# Nanobody variants against a cupin type-2 domain-containing protein

Target, a cupin type-2 domain-containing protein: MPDNLFTALPALDPQAAEQFDDLLRRPGLRIERIVSSGQASPPDFWYDQDEGEWVVVLSGSAGLRLEHEAEPRVLRPGDHLDIPPNCRHRVEWTEAGVTTVWLAVFYDA

Starting nanobody: QLQLVESGGGLVQAGGSMRLSCAASRNIVHYGLGWHRQAPGKQRELVAKIENSDPTYADSVKGRFTISRDNTKNTVYLQMNSLKVEDTAVYYCAAWQYWNPDFYWGQGTQVTVSS

Computed backbone of the complex, before any changes:
């Protein structure tokens, strides 16, 4: 049986922690499944990480804000984005009432 | 579910140094990380935390302890220098997602500082 990114999804609970699953780990590269269900970054919080992060939404939807941009990017299934090293960003929203599945690729600077 | 396992505790003389490690079962990029401690008969207290790359320390340990993280190893460290008998406690690794105040905790590691 092939592995599948849409199996073993948690029940919808916007008060629960987001689920993160390591899929692949190699020197300089990590691939992760992220599962959200309405969680968002707290007010005025920005991620600032040394790793670059390429991300794609596979189901659901999210609003991802890069600090240097005036508006969040709306990501629907198939939409992808490269977040370069130390590019401050936040998740402004993930769609309420649905499971949003992301695939993230972390890479060294 | 994130699991945390502390190591590196033990017996050390006052004035000595010790480094604690905490191995996480998953990528820690998404988490704030910290160390708390609990001496016998006392409440658990924050020792140090690191959110992104920004450390914060309890006043009692400033200048003596350094928290750091290595995301490539899924590990957070506490370097403890100039140890005092008052630093004797069980040290707990903690992690949290930034939007959710619930903490994930390790099992703790004993640090004993002898005079």
């Amino acid at each position: 049986m092939p592995d599948n990114l849409f199996t073993a999804l948690p029940a919808l609970d916007p008060q629960a922690a987001e689920q993160f699953d390591d899929l692949l780990r190699r020197p300089g590269l990590r691939i992760e499944r992220i599962v959200s269900s309405g969680q968002a970054s707290p007010p005025d919080f920005w991620y600032d990480q040394d790793e670059g992060e390429w991300v794609v939404v596979l189901s659901g939807s999210a609003g991802l804000r890069l600090e240097h941009e005036a508006e969040p990017r709306v990501l629907r299934p198939g939409d992808h984005l490269d977040i370069p090293p130390n590019c401050r960003h936040r998740v402004e929203w993930t769609e309420a009432g649905v499971t949003t599945v992301w695939l993230a690729v972390f890479y060294d600077a | 579910q994130l699991q945390l396992v502390e190591s590196g505790g033990g017996l050390v003389q006052a004035g000595g140094s010790m480094r604690l490690s905490c191995a996480a079962s998953r990528n820690i990029v998404h988490y704030g990380l910290g160390w708390h401690r609990q001496a016998p008969g006392k409440q658990r207290e924050l020792v140090a935390k690191i959110e992104n790359s920004d450390p914060t320390y309890a006043d009692s340990v400033k200048g003596r302890f350094t928290i750091s993280r290595d995301n490539t190893k899924n590990t957070v460290y506490l370097q403890m220098n100039s140890l005092k008998v008052e630093d004797t406690a069980v040290y707990y690794c903690a992690a949290w997602q930034y939007w959710n105040p619930d903490f994930y905790w390790g099992q703790g590691t004993q640090v004993t500082v002898s005079s």

The site combines target strands carrying Phe20, Arg30, Glu32 and Phe106 with target loops that include Gln15 to Glu18, Gln39 to Pro42 and Phe45 to Glu51. The binder's CDR1 lies mainly against the strands, CDR2 meets the acidic loop around target Asp48, and CDR3 reaches across the loops. Numbering is sequential along each chain and follows no antibody scheme.

All structures and binding effects here are computed, not measured. Each design is made from and compared with the current lead, initially the starting nanobody.

## CDR2 position 52 and the flanking loops

Once Asn52Gln and Phe103Pro are made, the binder is predicted to grip the target far more loosely than the current lead does. Binder Asn52 hydrogen-bonds to the backbone of target Trp46 and Asp48 and rests against Tyr47 and Asp48, whereas binder Phe103, in CDR3, has no lasting contact. The variant cannot be placed reliably on the target. Glutamine may overshoot those backbone partners, or proline may distort CDR3.

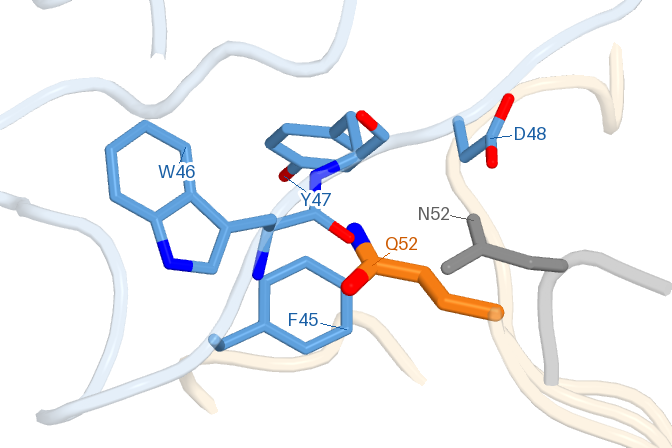
Asn52Gln overlaid on the earlier pose near target Trp46, Tyr47 and Asp48, with the old side chain gray, the new one orange and target residues blue. Only one of the repeated predictions is pictured each time, with dashes for its possible hydrogen bonds; the description keeps to bonds found in a majority of the models.

The predicted consequence of Trp99Glu with Tyr104Leu is greatly weakened binding. In CDR3, Trp99 lies against target Gln15 through Glu18 and Gln39 and hydrogen-bonds to Glu18, while binder Tyr104 only grazes target Ala17. No dependable complex emerges. Replacing a broad ring with a negative charge near target Glu18 is a plausible cause, though neither edit is isolated.

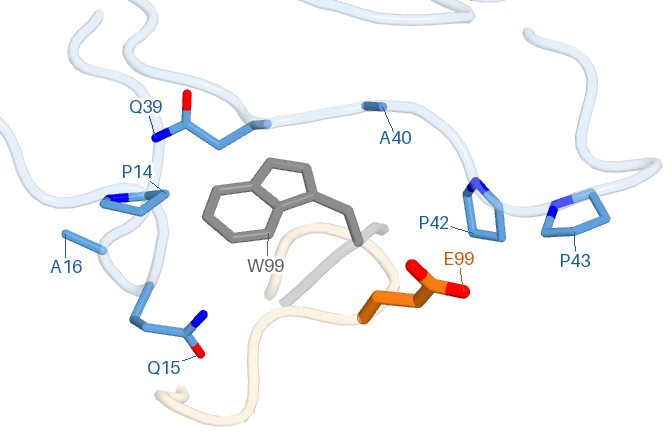
Trp99Glu with target Gln15, Ala16, Gln39 and Ala40.

Against the target, Asn52His alone makes for a far worse predicted binder, with no clear binding orientation. A rigid imidazole probably cannot reproduce the hydrogen bonds that the compact asparagine amide makes to the target backbone.

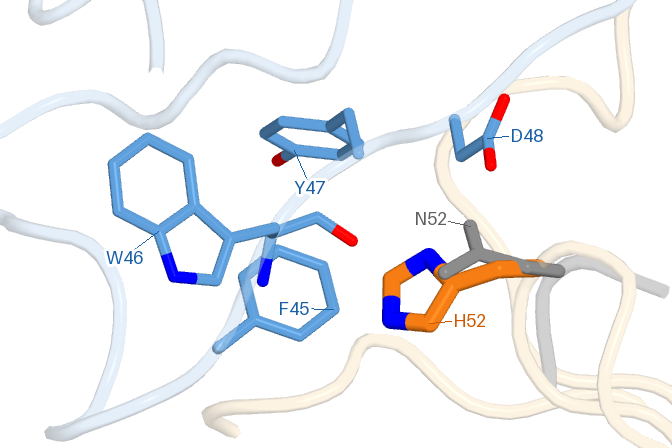
Asn52His beside target Phe45 through Asp48.

For His30Arg with Asn52Ser, the predicted call is sharply reduced binding. In CDR1, His30 sits against target Phe20 and Phe106 and hydrogen-bonds to Glu32. The new contacts are uncertain, but arginine may be too long for that aromatic patch, and serine too short to replace binder Asn52.

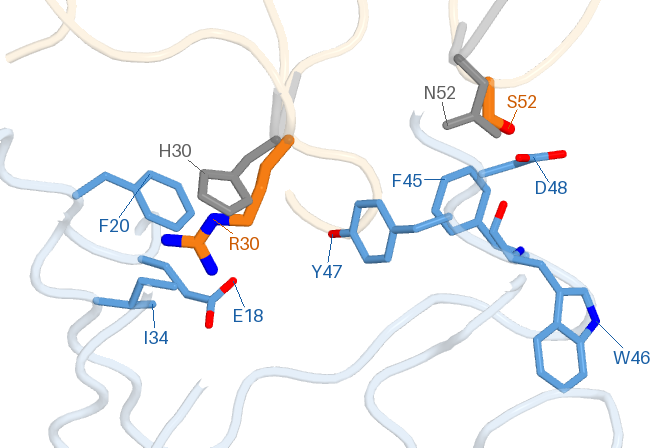
His30Arg and Asn52Ser overlaid on the earlier pose, with target Phe20, Ile34, Trp46 and Asp48.

Should Arg26Tyr and His30Val be made, recognition of the target is expected to deteriorate severely. Binder Arg26, also in CDR1, hydrogen-bonds to the backbone of target Phe20 and forms a salt bridge with Asp21. Tyrosine lacks that charge, and valine has neither histidine's ring nor its polar atoms. Either loss could explain why the variant finds no convincing fit.

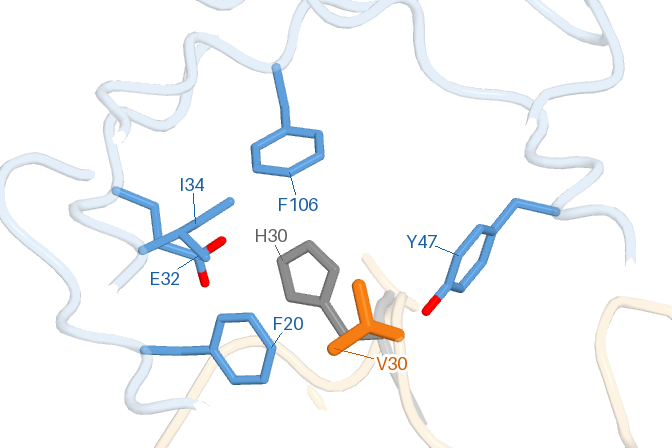
His30Val overlaid on the earlier pose, with target Phe20, Glu32 and Phe106.

## The CDR3 edge and the CDR2 backbone contact

Our model estimates that Asn100Tyr boosts binding. Binder Asn100 only brushes target Gln15, Ala16 and Ala17, whereas the tyrosine settles against both alanines. Their small side chains probably leave room for a ring to cover nonpolar surface. This design becomes the current lead, and Tyr100 is carried forward.

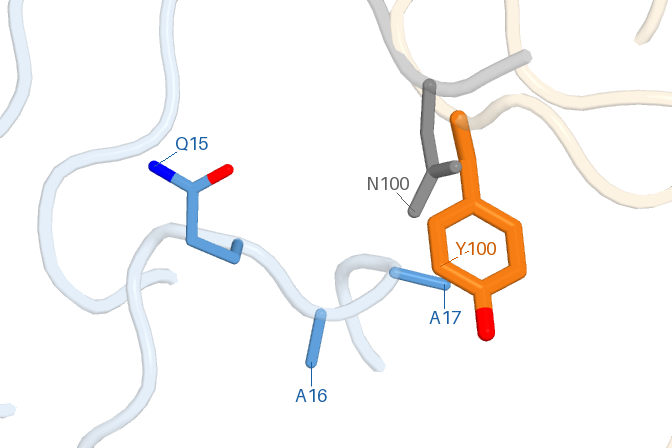
Asn100Tyr with target Gln15, Ala16 and Ala17.

Once Asn52His is made in this new background, the binder is predicted to hold the target far more loosely than the current lead does. Its placement is again unresolved, so Tyr100 apparently cannot make up for disturbing the hydrogen bonds to target Trp46 and Asp48.

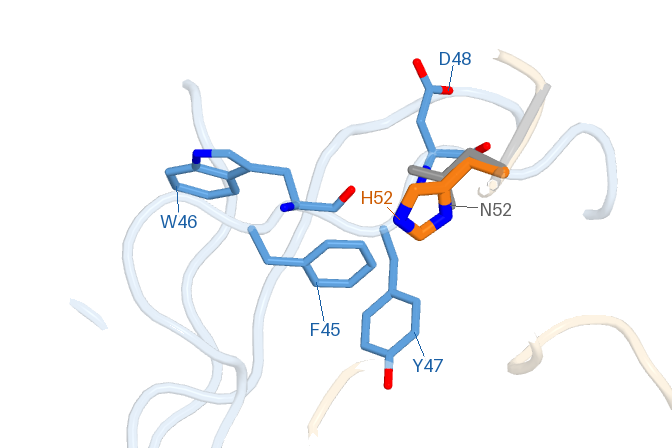
Asn52His overlaid on the earlier pose, with target Trp46, Tyr47 and Asp48.

## CDR1 and the target strands

The computed consequence of Val29Leu is much weaker binding. Binder Val29 nestles against target Gln49 and Phe106, and the leucine variant yields no reliable complex. Both side chains are nonpolar, which suggests that size and branching matter here.

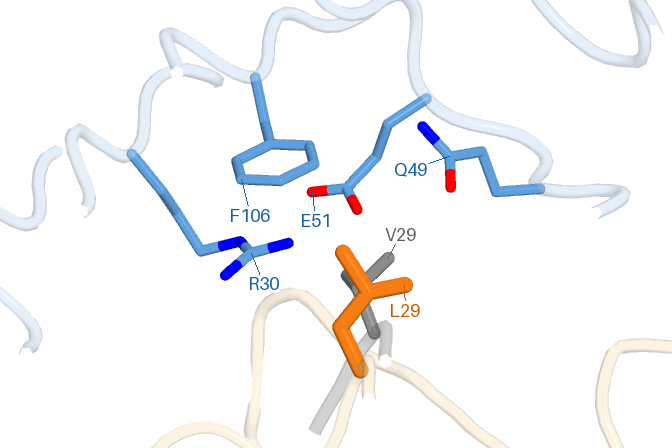
Val29Leu with target Arg30, Gln49, Glu51 and Phe106.

Against the target, His30Arg with Gln97Asp makes for a far worse modelled binder. In CDR3, Gln97 contacts target Ala17 and Phe20 and hydrogen-bonds to the Glu18 backbone. Aspartate may fall short of these partners, and arginine may disrupt the histidine's fit near target Glu32. With no trustworthy structure, the cause stays open.

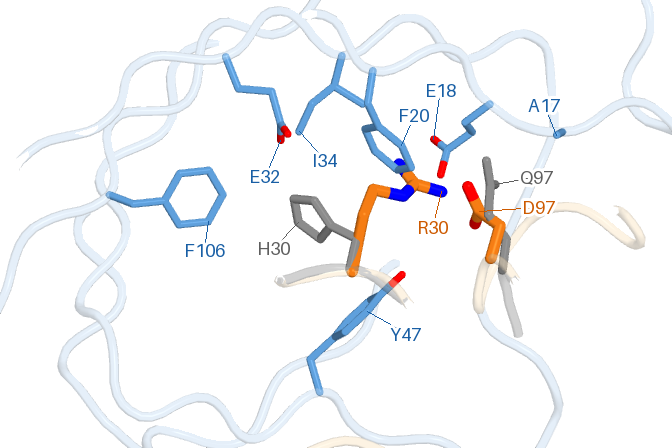
His30Arg and Gln97Asp overlaid on the earlier pose, with target Ala17, Glu18, Phe20 and Glu32.

For Val29Leu with Tyr104Gln, the prediction is a steep drop in binding, without a settled complex. Val29Leu does comparable damage alone, so this design says little about the faint contact between binder Tyr104 and target Ala17.

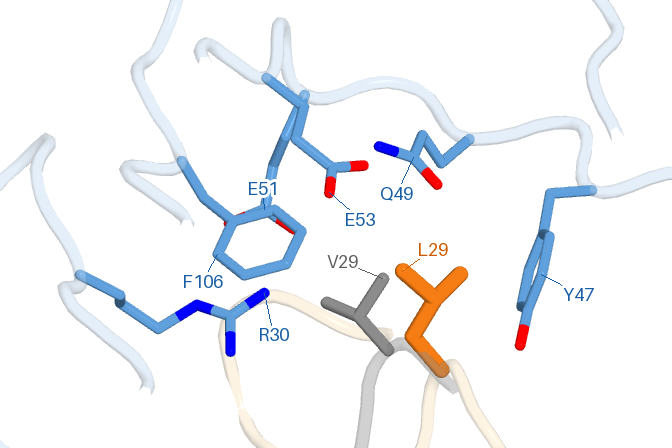
Val29Leu with target Tyr47, Gln49 and Phe106.

Should His30Arg and Asn52Ser be made alongside Tyr100, predicted recognition deteriorates greatly, as before. The pair alters hydrogen-bonding groups facing target Glu32 and the Trp46 and Asp48 backbone, and again no credible arrangement results.

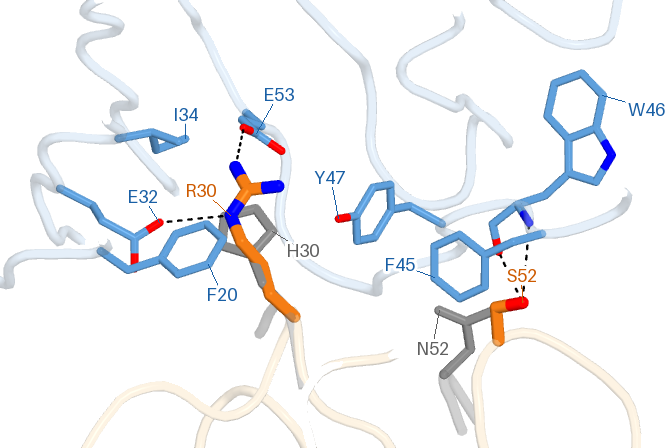
His30Arg and Asn52Ser with target Phe20, Glu32, Trp46 and Tyr47.

Our model estimates that Asn27Phe with Tyr98Trp diminishes binding drastically. Binder Asn27 hydrogen-bonds to target Arg30 and Glu32 and, through its own backbone, to Asp22. In CDR3, Tyr98 lies against target Pro42, Phe45 and Tyr47. The variant's position is undetermined, but phenylalanine gives up side-chain hydrogen bonds, and tryptophan may crowd that cluster of rings.

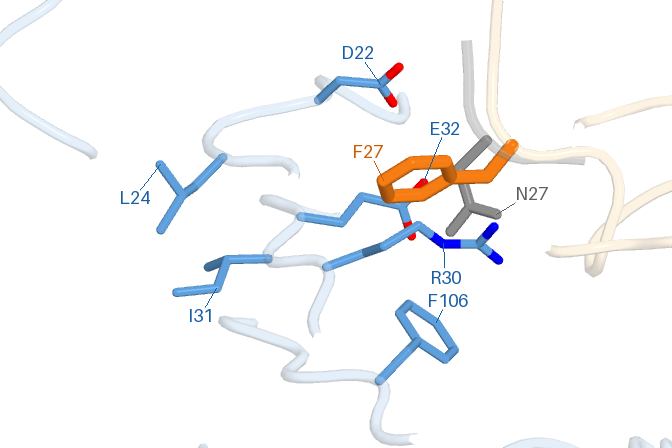
Asn27Phe with target Asp22, Arg30 and Glu32.

Once Asn27Lys and Asn52Lys are made, the expected grip is far looser than the current lead's, and the contacts cannot be assigned. Binder Lys27 might be repelled by target Arg30, although losing binder Asn52 could be enough by itself.

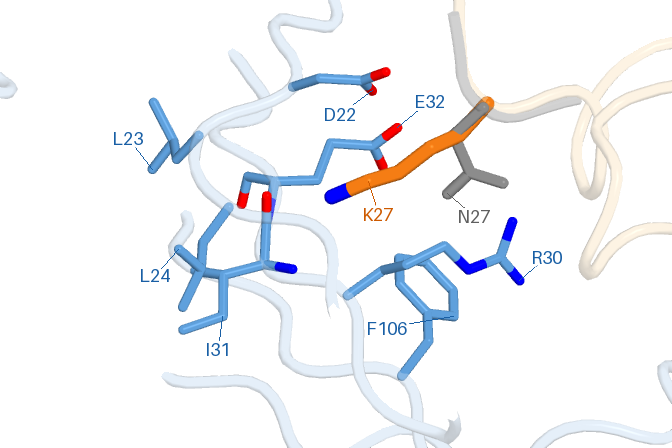
Asn27Lys overlaid on the earlier pose, with target Asp22, Arg30 and Glu32.

## The acidic loop and the CDR1 and CDR3 contacts

The predicted consequence of Ser53Lys with Gln97Asp is greatly strengthened binding. In CDR2, Ser53 hardly reaches target Asp48 and Asp50. Lysine forms salt bridges with both, lies along target Asp48 and Gln49, and hydrogen-bonds to Asn86. Binder Asp97 keeps its contact with target Ala17 but loses those with Phe20 and the Glu18 backbone. Elsewhere, binder Asn27 and His30 settle against target Glu32, and His30 leaves target Phe106. Charge pairing is the likeliest source of the gain, though neither edit is tested alone. Both pass into the new current lead.

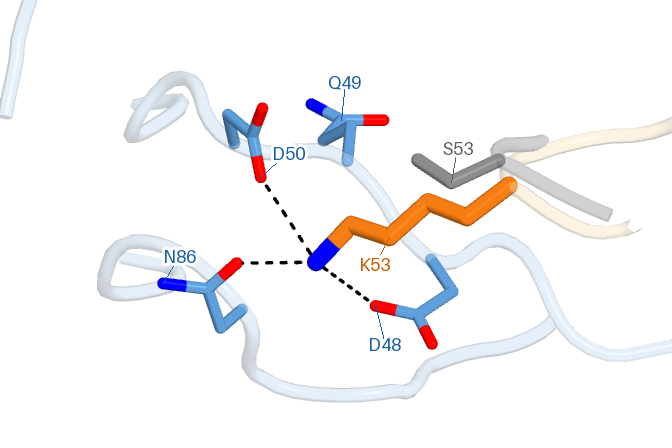
Ser53Lys with target Asp48, Gln49, Asp50 and Asn86.

Against the target, Asn27Met with Tyr98Thr is predicted to make a far poorer binder, lacking a well-defined complex. Methionine is unlikely to keep the hydrogen bonds to target Arg30 and Glu32, and threonine offers much less surface to target Pro42, Phe45 and Tyr47. Either may contribute.

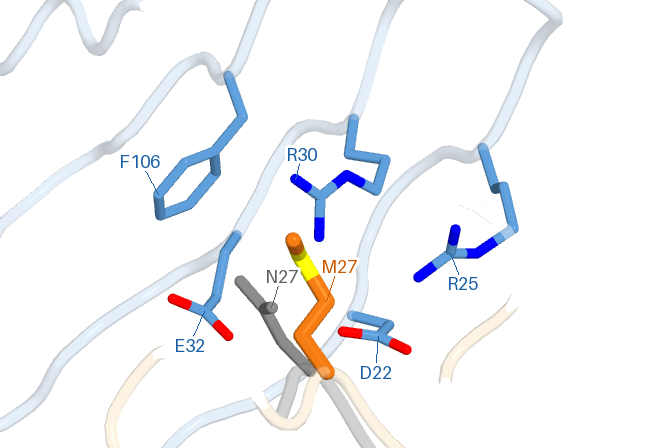
Asn27Met overlaid on the earlier pose, with target Arg25, Arg30 and Glu32.

For Asn27Trp with Trp99His, the predicted call is essentially unchanged binding, and the current lead stays. Binder Trp27 trades hydrogen bonds for close contact with target Arg30, Glu51 and Phe106, so bulk alone does not explain the earlier losses involving position 27. In the current lead, Trp99 touches target Gln39 and Ala40 and hydrogen-bonds to the Pro14 backbone. Histidine instead hydrogen-bonds to target Glu18, Ser41 and Tyr47 and also contacts Ala40 and Val91. These gains may be offset as binder Asp97 nears the like charge of target Glu18 and binder Arg26 loses its salt bridge.

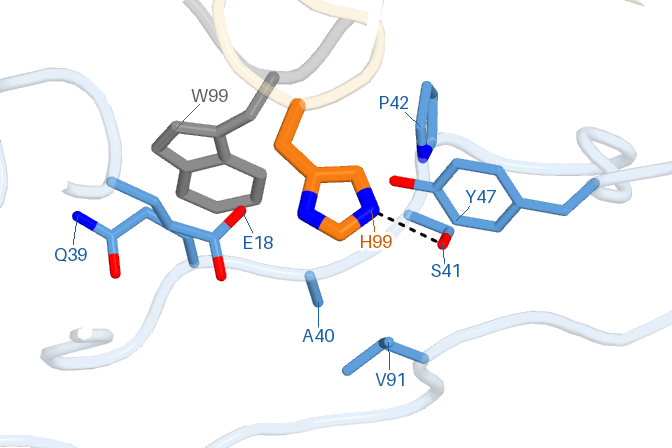
Trp99His with target Glu18, Ser41, Tyr47 and Val91.

Should Val29Ile and Lys53Glu be made, recognition is expected to deteriorate sharply, leaving no reliable fit. Glutamate would face target Asp48 and Asp50 with the same charge, while isoleucine enlarges a binder position where leucine is already poorly tolerated. The two effects cannot be separated.

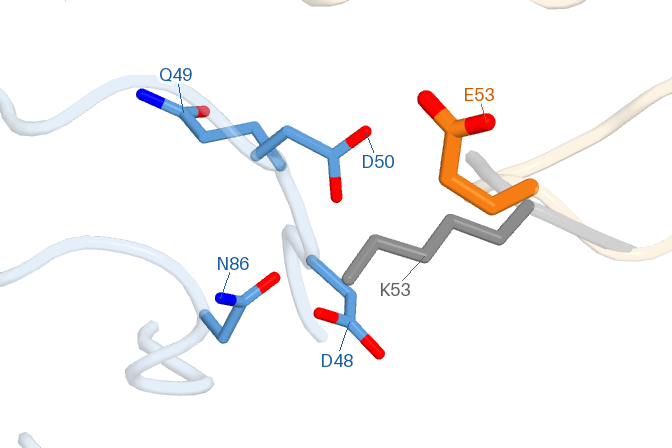
Lys53Glu overlaid on the earlier pose, with target Asp48, Asp50 and Asn86.

Our model estimates that Tyr31Phe diminishes binding. In CDR1, Tyr31 lightly touches target Phe20, whereas phenylalanine keeps no consistent contact. Binder Arg26 loses its salt bridge and binder Asn27 its close fit against target Glu32, although binder Trp99 gains a hydrogen bond to the target Ala16 backbone. The direct contact explains little; the hydroxyl may help position CDR1.

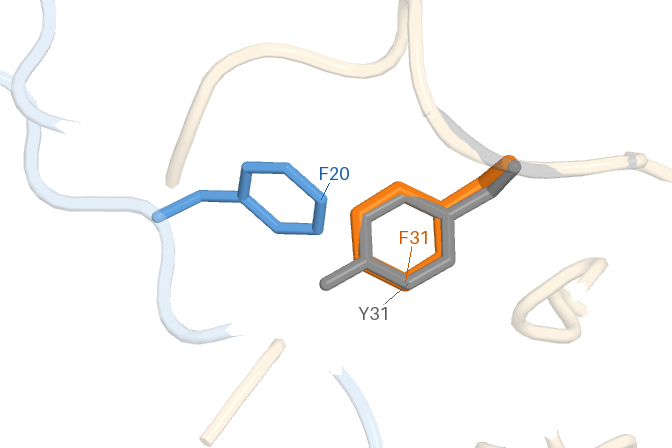
Tyr31Phe with target Phe20.

Once Arg26Ser and Trp99Leu are made, the binder is predicted to grip more tightly than the current lead does. Serine gives up the bonds to target Phe20 and Asp21 and only skims Asp22 and Arg30. Leucine loses the hydrogen bond to target Pro14 but keeps Gln39 and Ala40 and adds Ser41. Meanwhile, target Arg30 exchanges a hydrogen bond with binder Asn27 for one with binder Asn74. Leucine may suit its loop better, but the contacts do not clearly account for the gain. Both edits are kept.

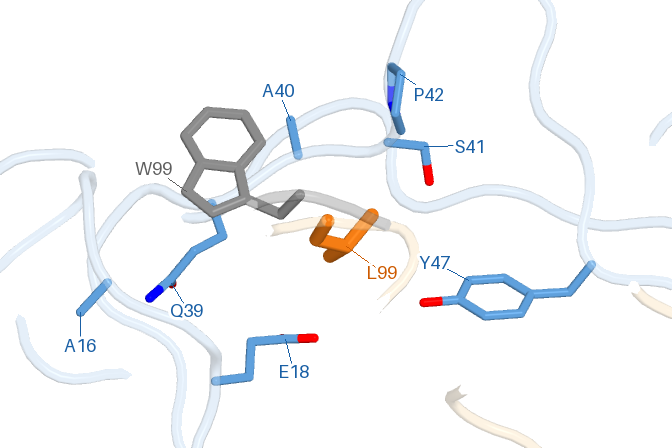
Trp99Leu with target Gln39, Ala40 and Ser41.

## The whole interface

The best design overall carries Arg26Ser, Ser53Lys, Gln97Asp, Trp99Leu and Asn100Tyr. It is predicted to bind far better than the start, with moderate confidence in the modelled interface.

Final nanobody: QLQLVESGGGLVQAGGSMRLSCAASSNIVHYGLGWHRQAPGKQRELVAKIENKDPTYADSVKGRFTISRDNTKNTVYLQMNSLKVEDTAVYYCAAWDYLYPDFYWGQGTQVTVSS

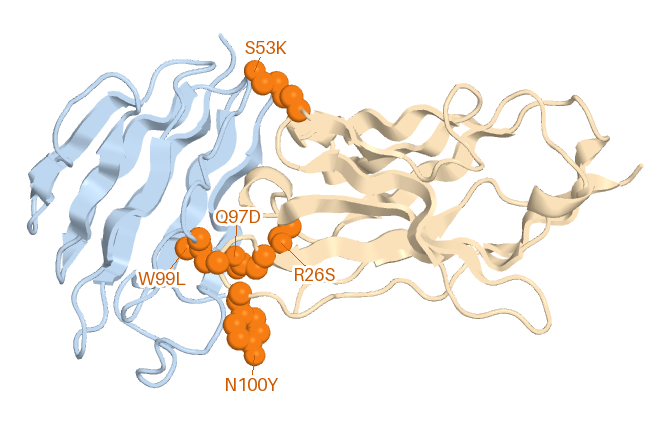
The whole final complex, with the target pale blue, the binder pale orange and side chains that differ from the start as orange spheres.

In CDR2, the predictions favor a compact amide, Asn52, for the backbone of target Trp46 and Asp48, next to a long, positive Lys53 for target Asp48 and Asp50. In CDR1, they favor small, branched Val29 against target Gln49 and Phe106, His30 between target Phe20 and Glu32, and binder Tyr31 with its hydroxyl.

In CDR3, the preferred side chains supply nonpolar surface: Tyr98 for target Phe45 and Tyr47, binder Leu99 for target Gln39 through Ser41, and binder Tyr100 for target Gln15 through Ala17. Framework Asn71, Thr72 and Asn74 add hydrogen bonds to target Arg25, Arg30 and Glu51. Binder positions 26, 27, 97 and 99 accept some substitutions, although the evidence there, as at 30, 53 and 98, comes only from paired edits.

The predictions argue most directly against binder Asn52His, Val29Leu and Tyr31Phe. With less certainty, they also disfavor other replacements of binder Asn52, changes to His30 or Tyr98, and a negative charge at binder position 53 or 99, near the target's acidic side chains.